# Substitutions in a minibinder against a putative kinase

The target is a putative kinase from Paracoccaceae.

Target sequence: MIDWTQVDEMKLEMGTGFNEVVSMFLDEVGEVIARLESGADPETLGADLHFLKGATLNLGFSDFADMCESGERLVQQDRGDAVDIDALLVCYRASREVFCARLALNAA

Starting binder sequence: SMRLLVLEAVRQAMKEAGLPDHLMGSLIAAAKEINKIQEATGSEDDLTAEQIEAVFDRVEEHFAEYKDNPNFQRALKKYKNKVLAQ

The predicted pose of the binder on its target:
Amino acid sequence: MIDWTQVDEMKLEMGTGFNEVVSMFLDEVGEVIARLESGADPETLGADLHFLKGATLNLGFSDFADMCESGERLVQQDRGDAVDIDALLVCYRASREVFCARLALNAA
Amino acid sequence: SMRLLVLEAVRQAMKEAGLPDHLMGSLIAAAKEINKIQEATGSEDDLTAEQIEAVFDRVEEHFAEYKDNPNFQRALKKYKNKVLAQ
Repeated sequence: MIDWTQVDEMKLEMGTGFNEVVSMFLDEVGEVIARLESGADPETLGADLHFLKGATLNLGFSDFADMCESGERLVQQDRGDAVDIDALLVCYRASREVFCARLALNAA
Repeated sequence: SMRLLVLEAVRQAMKEAGLPDHLMGSLIAAAKEINKIQEATGSEDDLTAEQIEAVFDRVEEHFAEYKDNPNFQRALKKYKNKVLAQ
């Protein structure tokens, strides 16, 4: 679900800035997720999936990023209506919950 | 804190430049440079004007592909100057 080796490396490299950057990542990702929750727009879906893939891969959300890549490929094939938005949202919420729980333990 | 202001400025610069796919990489590059400065000085104090310049230079160098992009250059300089005016 999450590449914790990558997360730990980022935390080491960023030092005290890690929490600030993670918060900004989660804000930017959250805005796109909110758009998907209110109804996927076929004209922006491909760009949104591409952004989510790159952004969440940086957070180590490896399973969710793979789902975004698969969805992006469907959009590129003119099959954007086949993208399972509900499955994407479920995976994102699970990944975020695990990520934020571990981060709080590490912040103590 | 000056670290948060610098990171927010980088965030806004990338959004204004129309480079959302590079926003995360720019924030990572900026945060790494800030950490390097703090390790070198042994200080958690706020960044000086010179150190702020170095962070923005590092972000620009990280995206050498966009070095000649006028939107990238203008946005980066605009938000750097906003931080320096604080």

All structures and outcomes here are computed predictions, with no binding measurements behind them.

## Variant 1: Arg11Tyr

What happens when tyrosine replaces Arg11 in the binder's first helix?

Prediction: The variant ranks far lower than the starting design, which is kept. Binder Arg11 lies against target Met24 and forms a salt bridge with target Glu28. Tyrosine touches target Phe25 and Glu28 but is uncharged, so the lost pairing probably contributes to the drop.

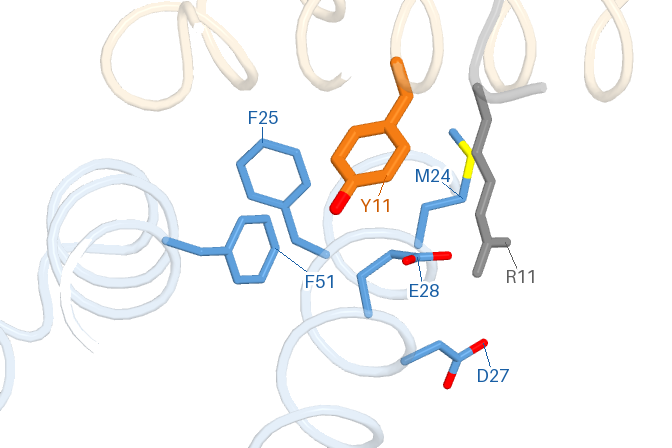
Arg11Tyr, with the old side chain gray, the new one orange, and target residues including Met24, Phe25 and Glu28 blue. Throughout, dashed lines are the polar contacts of just the one model drawn; the discussion ignores those that don't recur across predictions.

## Variant 2: Arg3Asn and Arg11Ile

How does the binder fare when two first-helix arginines become asparagine and isoleucine?

Prediction: It ranks lower, and the starting design stays. Binder Ile11 still reaches target Met24 but gives up the salt bridge to Glu28, while position 3 loses only a glancing contact. The missing bridge is a plausible cause, though the two effects cannot be separated.

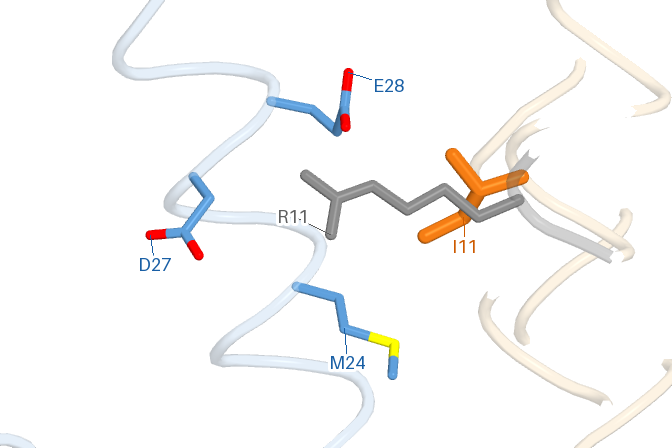
Arg11Ile beside target Met24, Asp27 and Glu28.

## Variant 3: Met24Ile and Gln51Asp

What comes of isoleucine in the binder's second helix and aspartate in its third?

Prediction: The pair is predicted to stabilize the complex, making this the best design so far. Like methionine, binder Ile24 contacts target Phe25 and Ala55, but it trades target Phe51 for Asn58. A compact, branched side chain may suit this largely nonpolar patch. Binder position 51 has no lasting target contact in either form, but a contribution cannot be excluded.

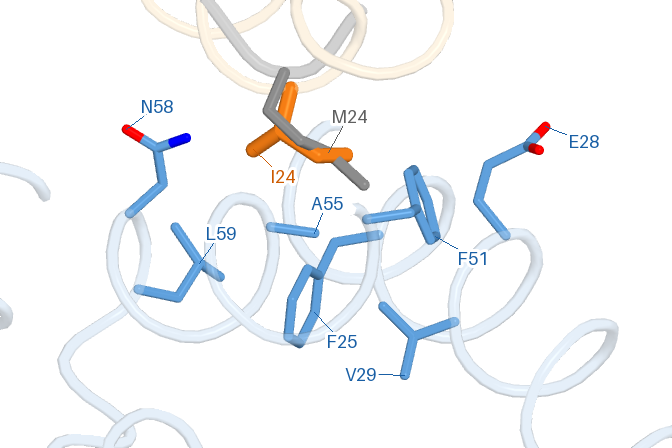
Met24Ile among target Phe25, Phe51, Ala55 and Asn58.

## Variant 4: Pro20Glu and Ile24Met

What if methionine returns to binder position 24, with glutamate a turn earlier?

Prediction: This ranks lower than the best design so far and is dropped. Binder Met24 meets the same target residues as isoleucine, and binder Glu20, like proline, only grazes target Phe51. The contacts explain little, although the result fits a preference for isoleucine.

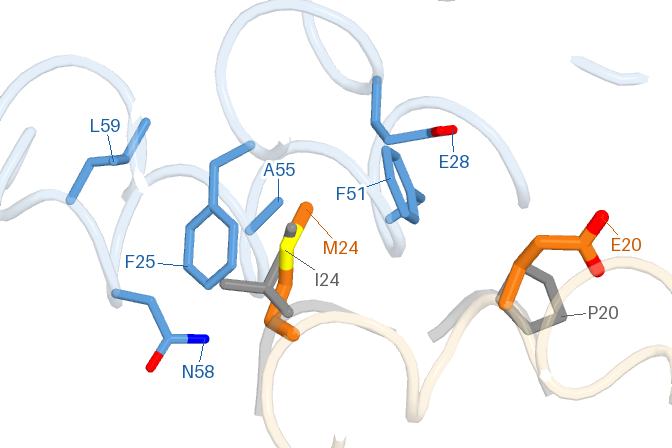
Ile24Met and Pro20Glu with target Phe25, Phe51, Ala55 and Asn58.

## Variant 5: Arg11Glu and Ile24Leu

How does reversing the charge at binder position 11 combine with leucine at 24?

Prediction: The combination is predicted to be strongly deleterious, and neither substitution is kept. In the best design so far, Arg11 pairs with target Asp27 and Glu28. Glutamate instead sets a negative charge near Glu28, probably causing repulsion. Binder Leu24 exchanges target Ala55 for Met10, at an unknown cost or benefit.

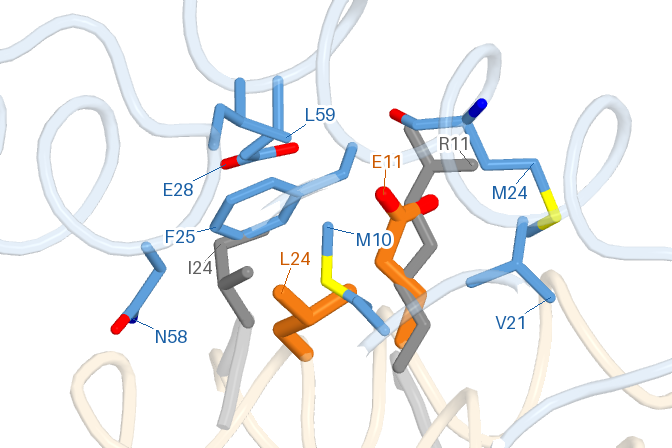
Arg11Glu and Ile24Leu with target Met10, Phe25, Glu28 and Asn58.

## Variant 6: Leu23His

What does histidine do in place of the binder's second-helix Leu23?

Prediction: It is predicted to destabilize the complex greatly, so leucine stays. Leucine rests against target Glu28; histidine keeps that contact, adds a hydrogen bond to it and reaches target Phe51. Among other shifts, binder Lys15 stops packing against Glu28, and binder Leu27 loses target Val21. The polar ring may disturb its neighbours more than the new bond repays.

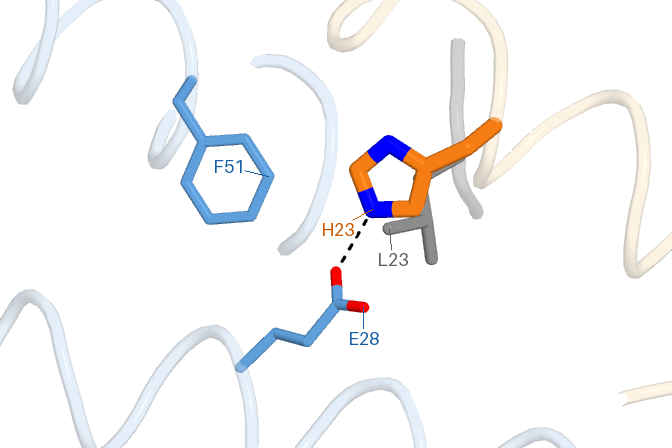
Leu23His beside target Glu28 and Phe51.

## Variant 7: Asn35Asp and Glu44Leu

What follows from aspartate in the binder's second helix and leucine in a loop?

Prediction: The variant ranks far lower and is discarded. Binder Asn35 hydrogen-bonds to the backbone of target Glu13 and touches Glu13 and Met14, while binder Glu44 only brushes target Thr16. The variant cannot be placed reliably, so its contacts are unknown. Aspartate lacks the amide's hydrogen-bond donor and might repel Glu13, but either substitution could be responsible.

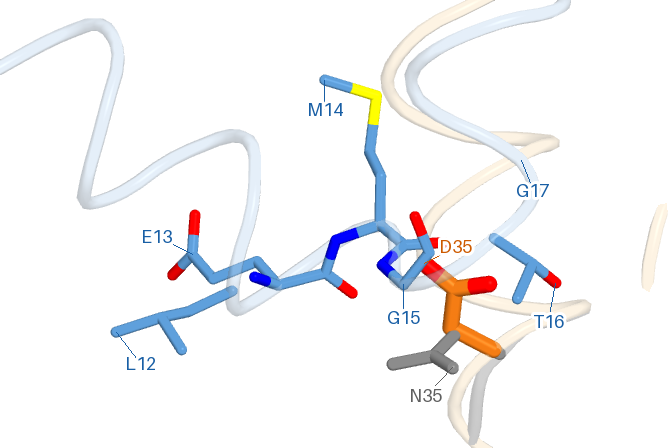
Asn35Asp, superimposed on the earlier design's pose, near target Glu13, Met14 and Gly15.

## Variant 8: Leu27Thr

How does threonine compare with leucine at binder position 27, in the second helix?

Prediction: Threonine ranks far lower, and leucine is retained. Leucine spans target Val21 and Met24, whereas the shorter, more polar threonine reaches only Val21. Poorer coverage of this hydrophobic surface is the likely cost.

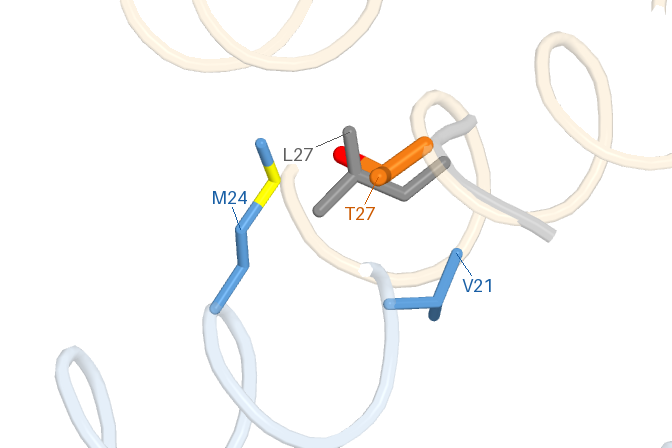
Leu27Thr facing target Val21 and Met24.

## Variant 9: Leu27Ile and Lys32Arg

What is the effect of two conservative substitutions in the binder's second helix?

Prediction: Together they are predicted to be deleterious and are left behind. Binder Ile27 keeps target Val21 and Met24 and adds Phe25. Binder Arg32 preserves lysine's salt bridge to target Glu13 but not its packing there. Side-chain shape may matter at either position, even when the chemistry is conserved.

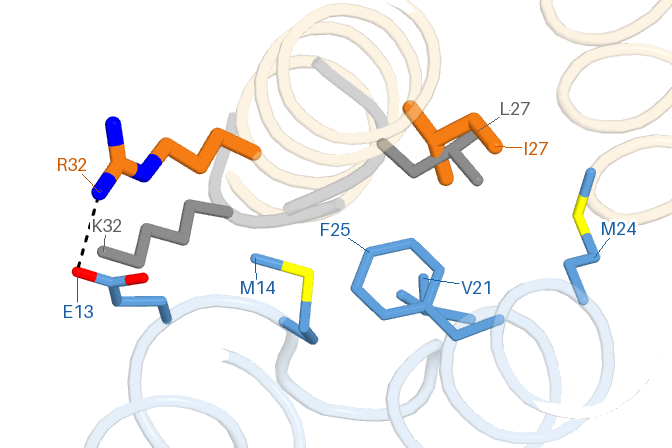
Leu27Ile and Lys32Arg with target Glu13, Val21, Met24 and Phe25.

## Variant 10: Leu7Asn

What happens when the binder's first-helix Leu7 becomes asparagine?

Prediction: The substitution is predicted to destabilize the complex and is not adopted. Leucine lies across target Glu20, Val21 and Met24. Asparagine hydrogen-bonds to Glu20 but leaves the other two, suggesting that nonpolar contact is worth more here than the added bond.

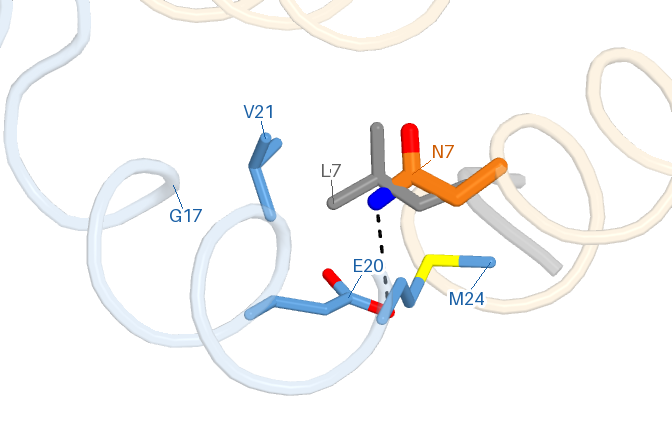
Leu7Asn near target Glu20, Val21 and Met24.

## Variant 11: Pro20Arg

How does arginine fare in place of Pro20, early in the binder's second helix?

Prediction: It ranks higher and gives the new best design so far. Proline only skims target Phe51. Arginine packs against that ring, forms a salt bridge with target Asp48 and hydrogen-bonds to the backbone of target Ala47, despite the nearby positive charge of target Arg35. Binder Asp21 also gains contact with target His50. The benefit may come from longer reach rather than charge.

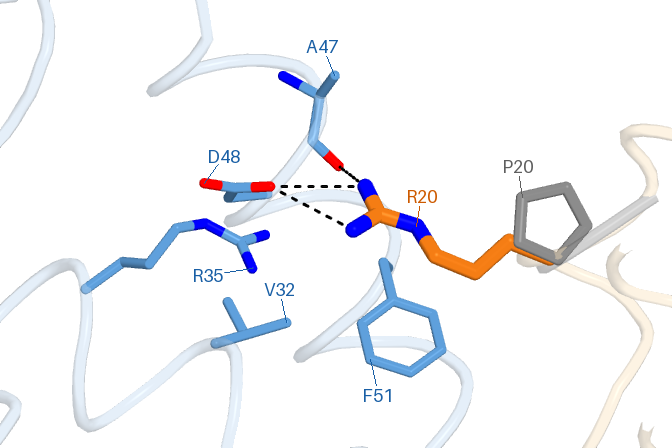
Pro20Arg among target Arg35, Ala47, Asp48 and Phe51.

## Variant 12: Arg20Met and Asp21Ser

What if binder positions 20 and 21 both lose their charges?

Prediction: The pair is predicted to be about neutral, and Arg20 and Asp21 remain. Methionine keeps the packing against target Phe51, shedding both arginine's polar bonds and its possible repulsion from target Arg35. Serine, like aspartate, touches target His50. Covering Phe51 may therefore be what counts, though the second substitution clouds the comparison.

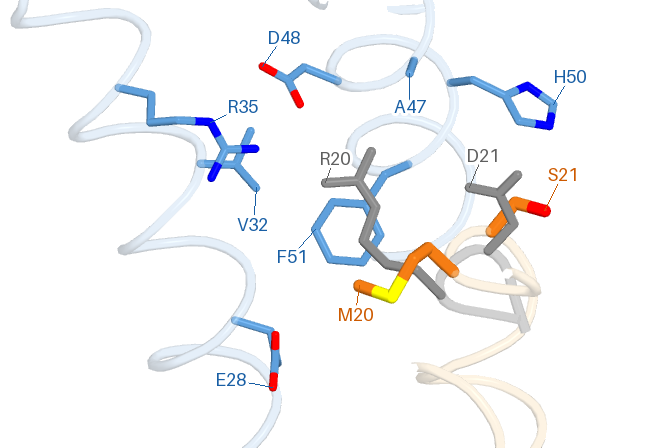
Arg20Met and Asp21Ser with target Arg35, Asp48, His50 and Phe51.

## Variant 13: Arg11Pro and Leu27Phe

What results from proline in the binder's first helix and phenylalanine in its second?

Prediction: The design ranks far lower and is set aside. No dependable model of the complex emerges to show what replaces the salt bridges of binder Arg11 or the packing of binder Leu27. Proline removes the charge and may distort the helix, while phenylalanine could crowd target Val21 and Met24.

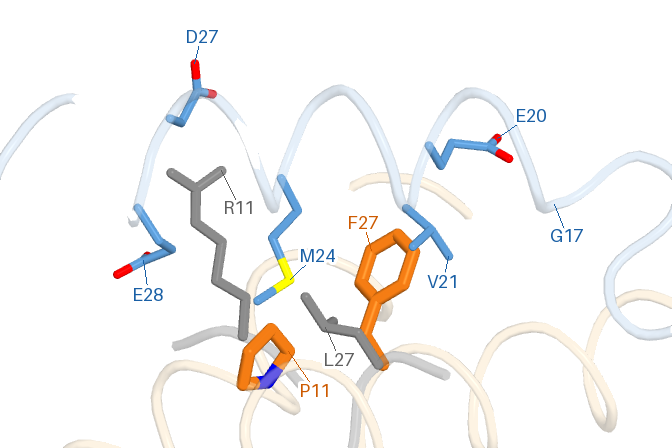
Arg11Pro and Leu27Phe with target Val21, Met24, Asp27 and Glu28.

## Variant 14: Arg3Trp and His22Glu

How does the binder respond to tryptophan in its first helix and glutamate in its second?

Prediction: The pair is predicted to be beneficial, and both are carried forward. Tryptophan keeps arginine's packing against target Thr16, Gly17 and Glu20 without its hydrogen bond or salt bridge. Binder position 22 makes no persistent target contact before or after. Binder Asn35 gains a hydrogen bond to the backbone of target Leu12, but the source of the improvement is unclear.

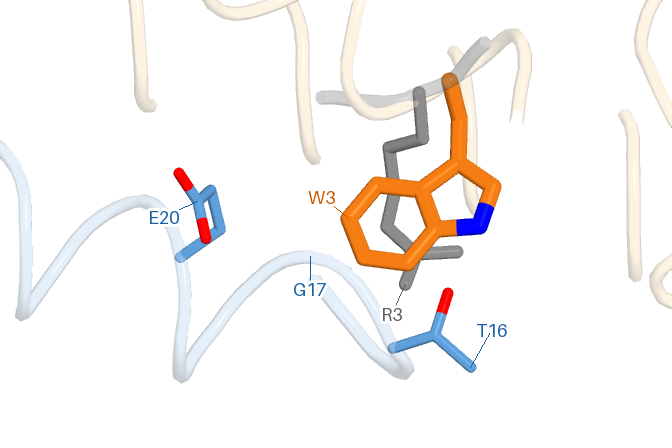
Arg3Trp beside target Thr16, Gly17 and Glu20.

## Variant 15: Trp3Pro and Ala29Val

What if that tryptophan becomes proline, and the binder's second-helix Ala29 becomes valine?

Prediction: This variant ranks higher and becomes the best design so far. Proline gives up the contacts with target Thr16, Gly17 and Glu20, and neither residue at binder position 29 consistently touches the target. The contacts do not explain the gain. Proline is often tolerated near the start of a helix, and an effect on the binder's own fold is possible.

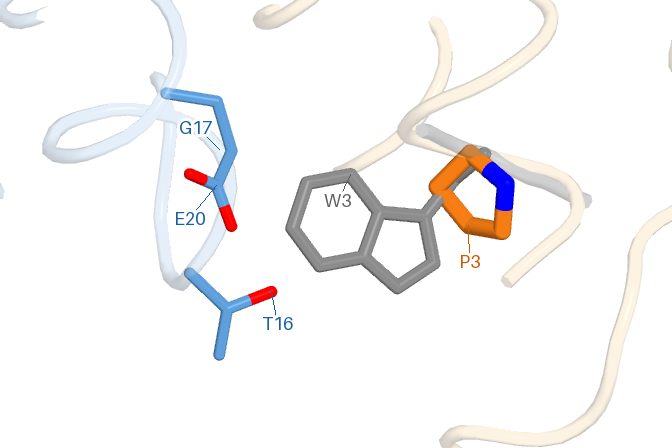
Trp3Pro with target Thr16, Gly17 and Glu20.

## Variant 16: Arg11Trp

How does tryptophan compare with arginine at binder position 11?

Prediction: Tryptophan ranks lower, so arginine stays. The ring still lies against target Met24 and Glu28 and hydrogen-bonds to Glu28, but the salt bridges to target Asp27 and Glu28 disappear. A neutral donor seems an incomplete replacement for a positive charge.

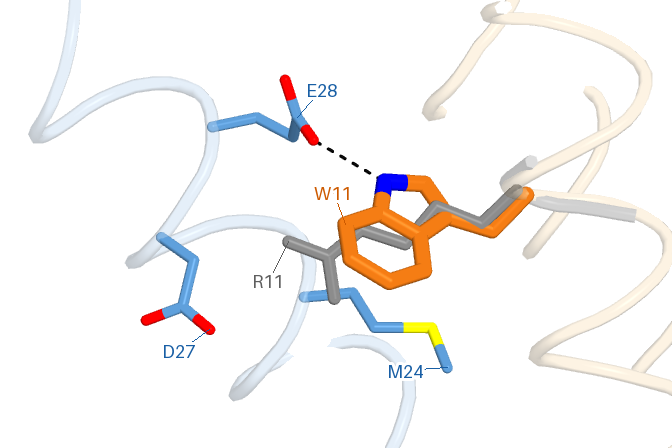
Arg11Trp facing target Met24, Asp27 and Glu28.

## Variant 17: Leu7Phe and Asp21Thr

What do phenylalanine at binder position 7 and threonine at 21 do together?

Prediction: They are predicted to destabilize the complex and are not kept. In the best design so far, Leu7 contacts target Met24; phenylalanine extends to target Gly17, Glu20 and Val21 too, and threonine settles against target His50. However, binder Arg11 loses its bridge to target Asp27, and binder Arg20 its hydrogen bond to target Ala47. The added contacts may come at the expense of the overall fit.

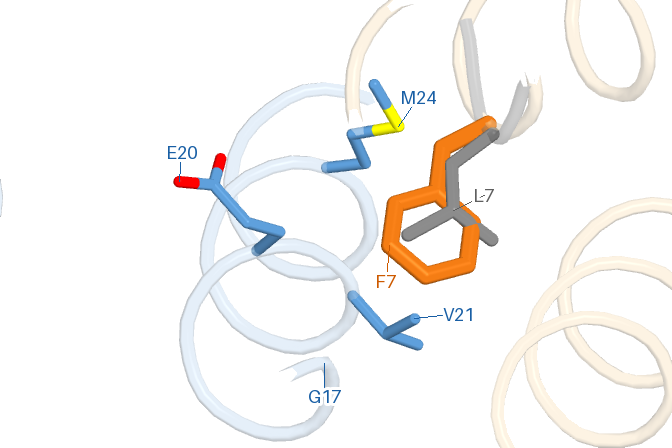
Leu7Phe among target Gly17, Glu20, Val21 and Met24.

## The final design

Variant 15 is the best overall and ranks far higher than the starting design, with a confidently predicted interface. Relative to the start, it carries Arg3Pro, Pro20Arg, His22Glu, Met24Ile, Ala29Val and Gln51Asp.

Final binder sequence: SMPLLVLEAVRQAMKEAGLRDELIGSLIVAAKEINKIQEATGSEDDLTAEDIEAVFDRVEEHFAEYKDNPNFQRALKKYKNKVLAQ

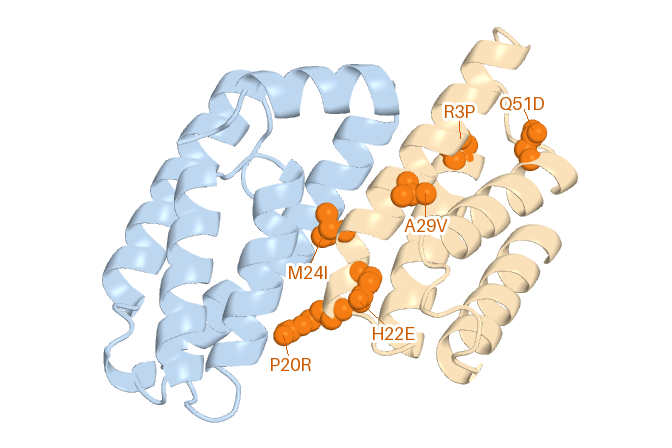
The whole final complex, with the target pale blue, the binder pale orange and side chains that differ from the start as orange spheres.

## What this target wants from a binder

The predictions favor a hydrophobic center on the binder's first two helices: Leu7 against target Met24, Leu27 across target Val21 and Met24, and Leu23 alongside target Glu28. Isoleucine appears suitable at binder position 24, facing target Phe25 and Ala55, though it is never tested alone. Binder Ile28 and Ala31 cover target Met14 but are never varied.

Around this center, the predictions favor binder Arg11 opposite target Asp27 and Glu28, and a long side chain at binder position 20, arginine or apparently methionine, against target Phe51. The modelled interface also retains salt bridges from binder Lys15 and Lys32 to target Glu28 and Glu13, respectively, and binder Asn35's hydrogen bond to the target backbone.

The predictions argue against removing the binder's positive charge at position 11 or placing polar residues at 7, 23 or 27. Aromatic rings at 7 or 27 and aspartate at 35 also look unfavorable, although that evidence comes only from paired substitutions.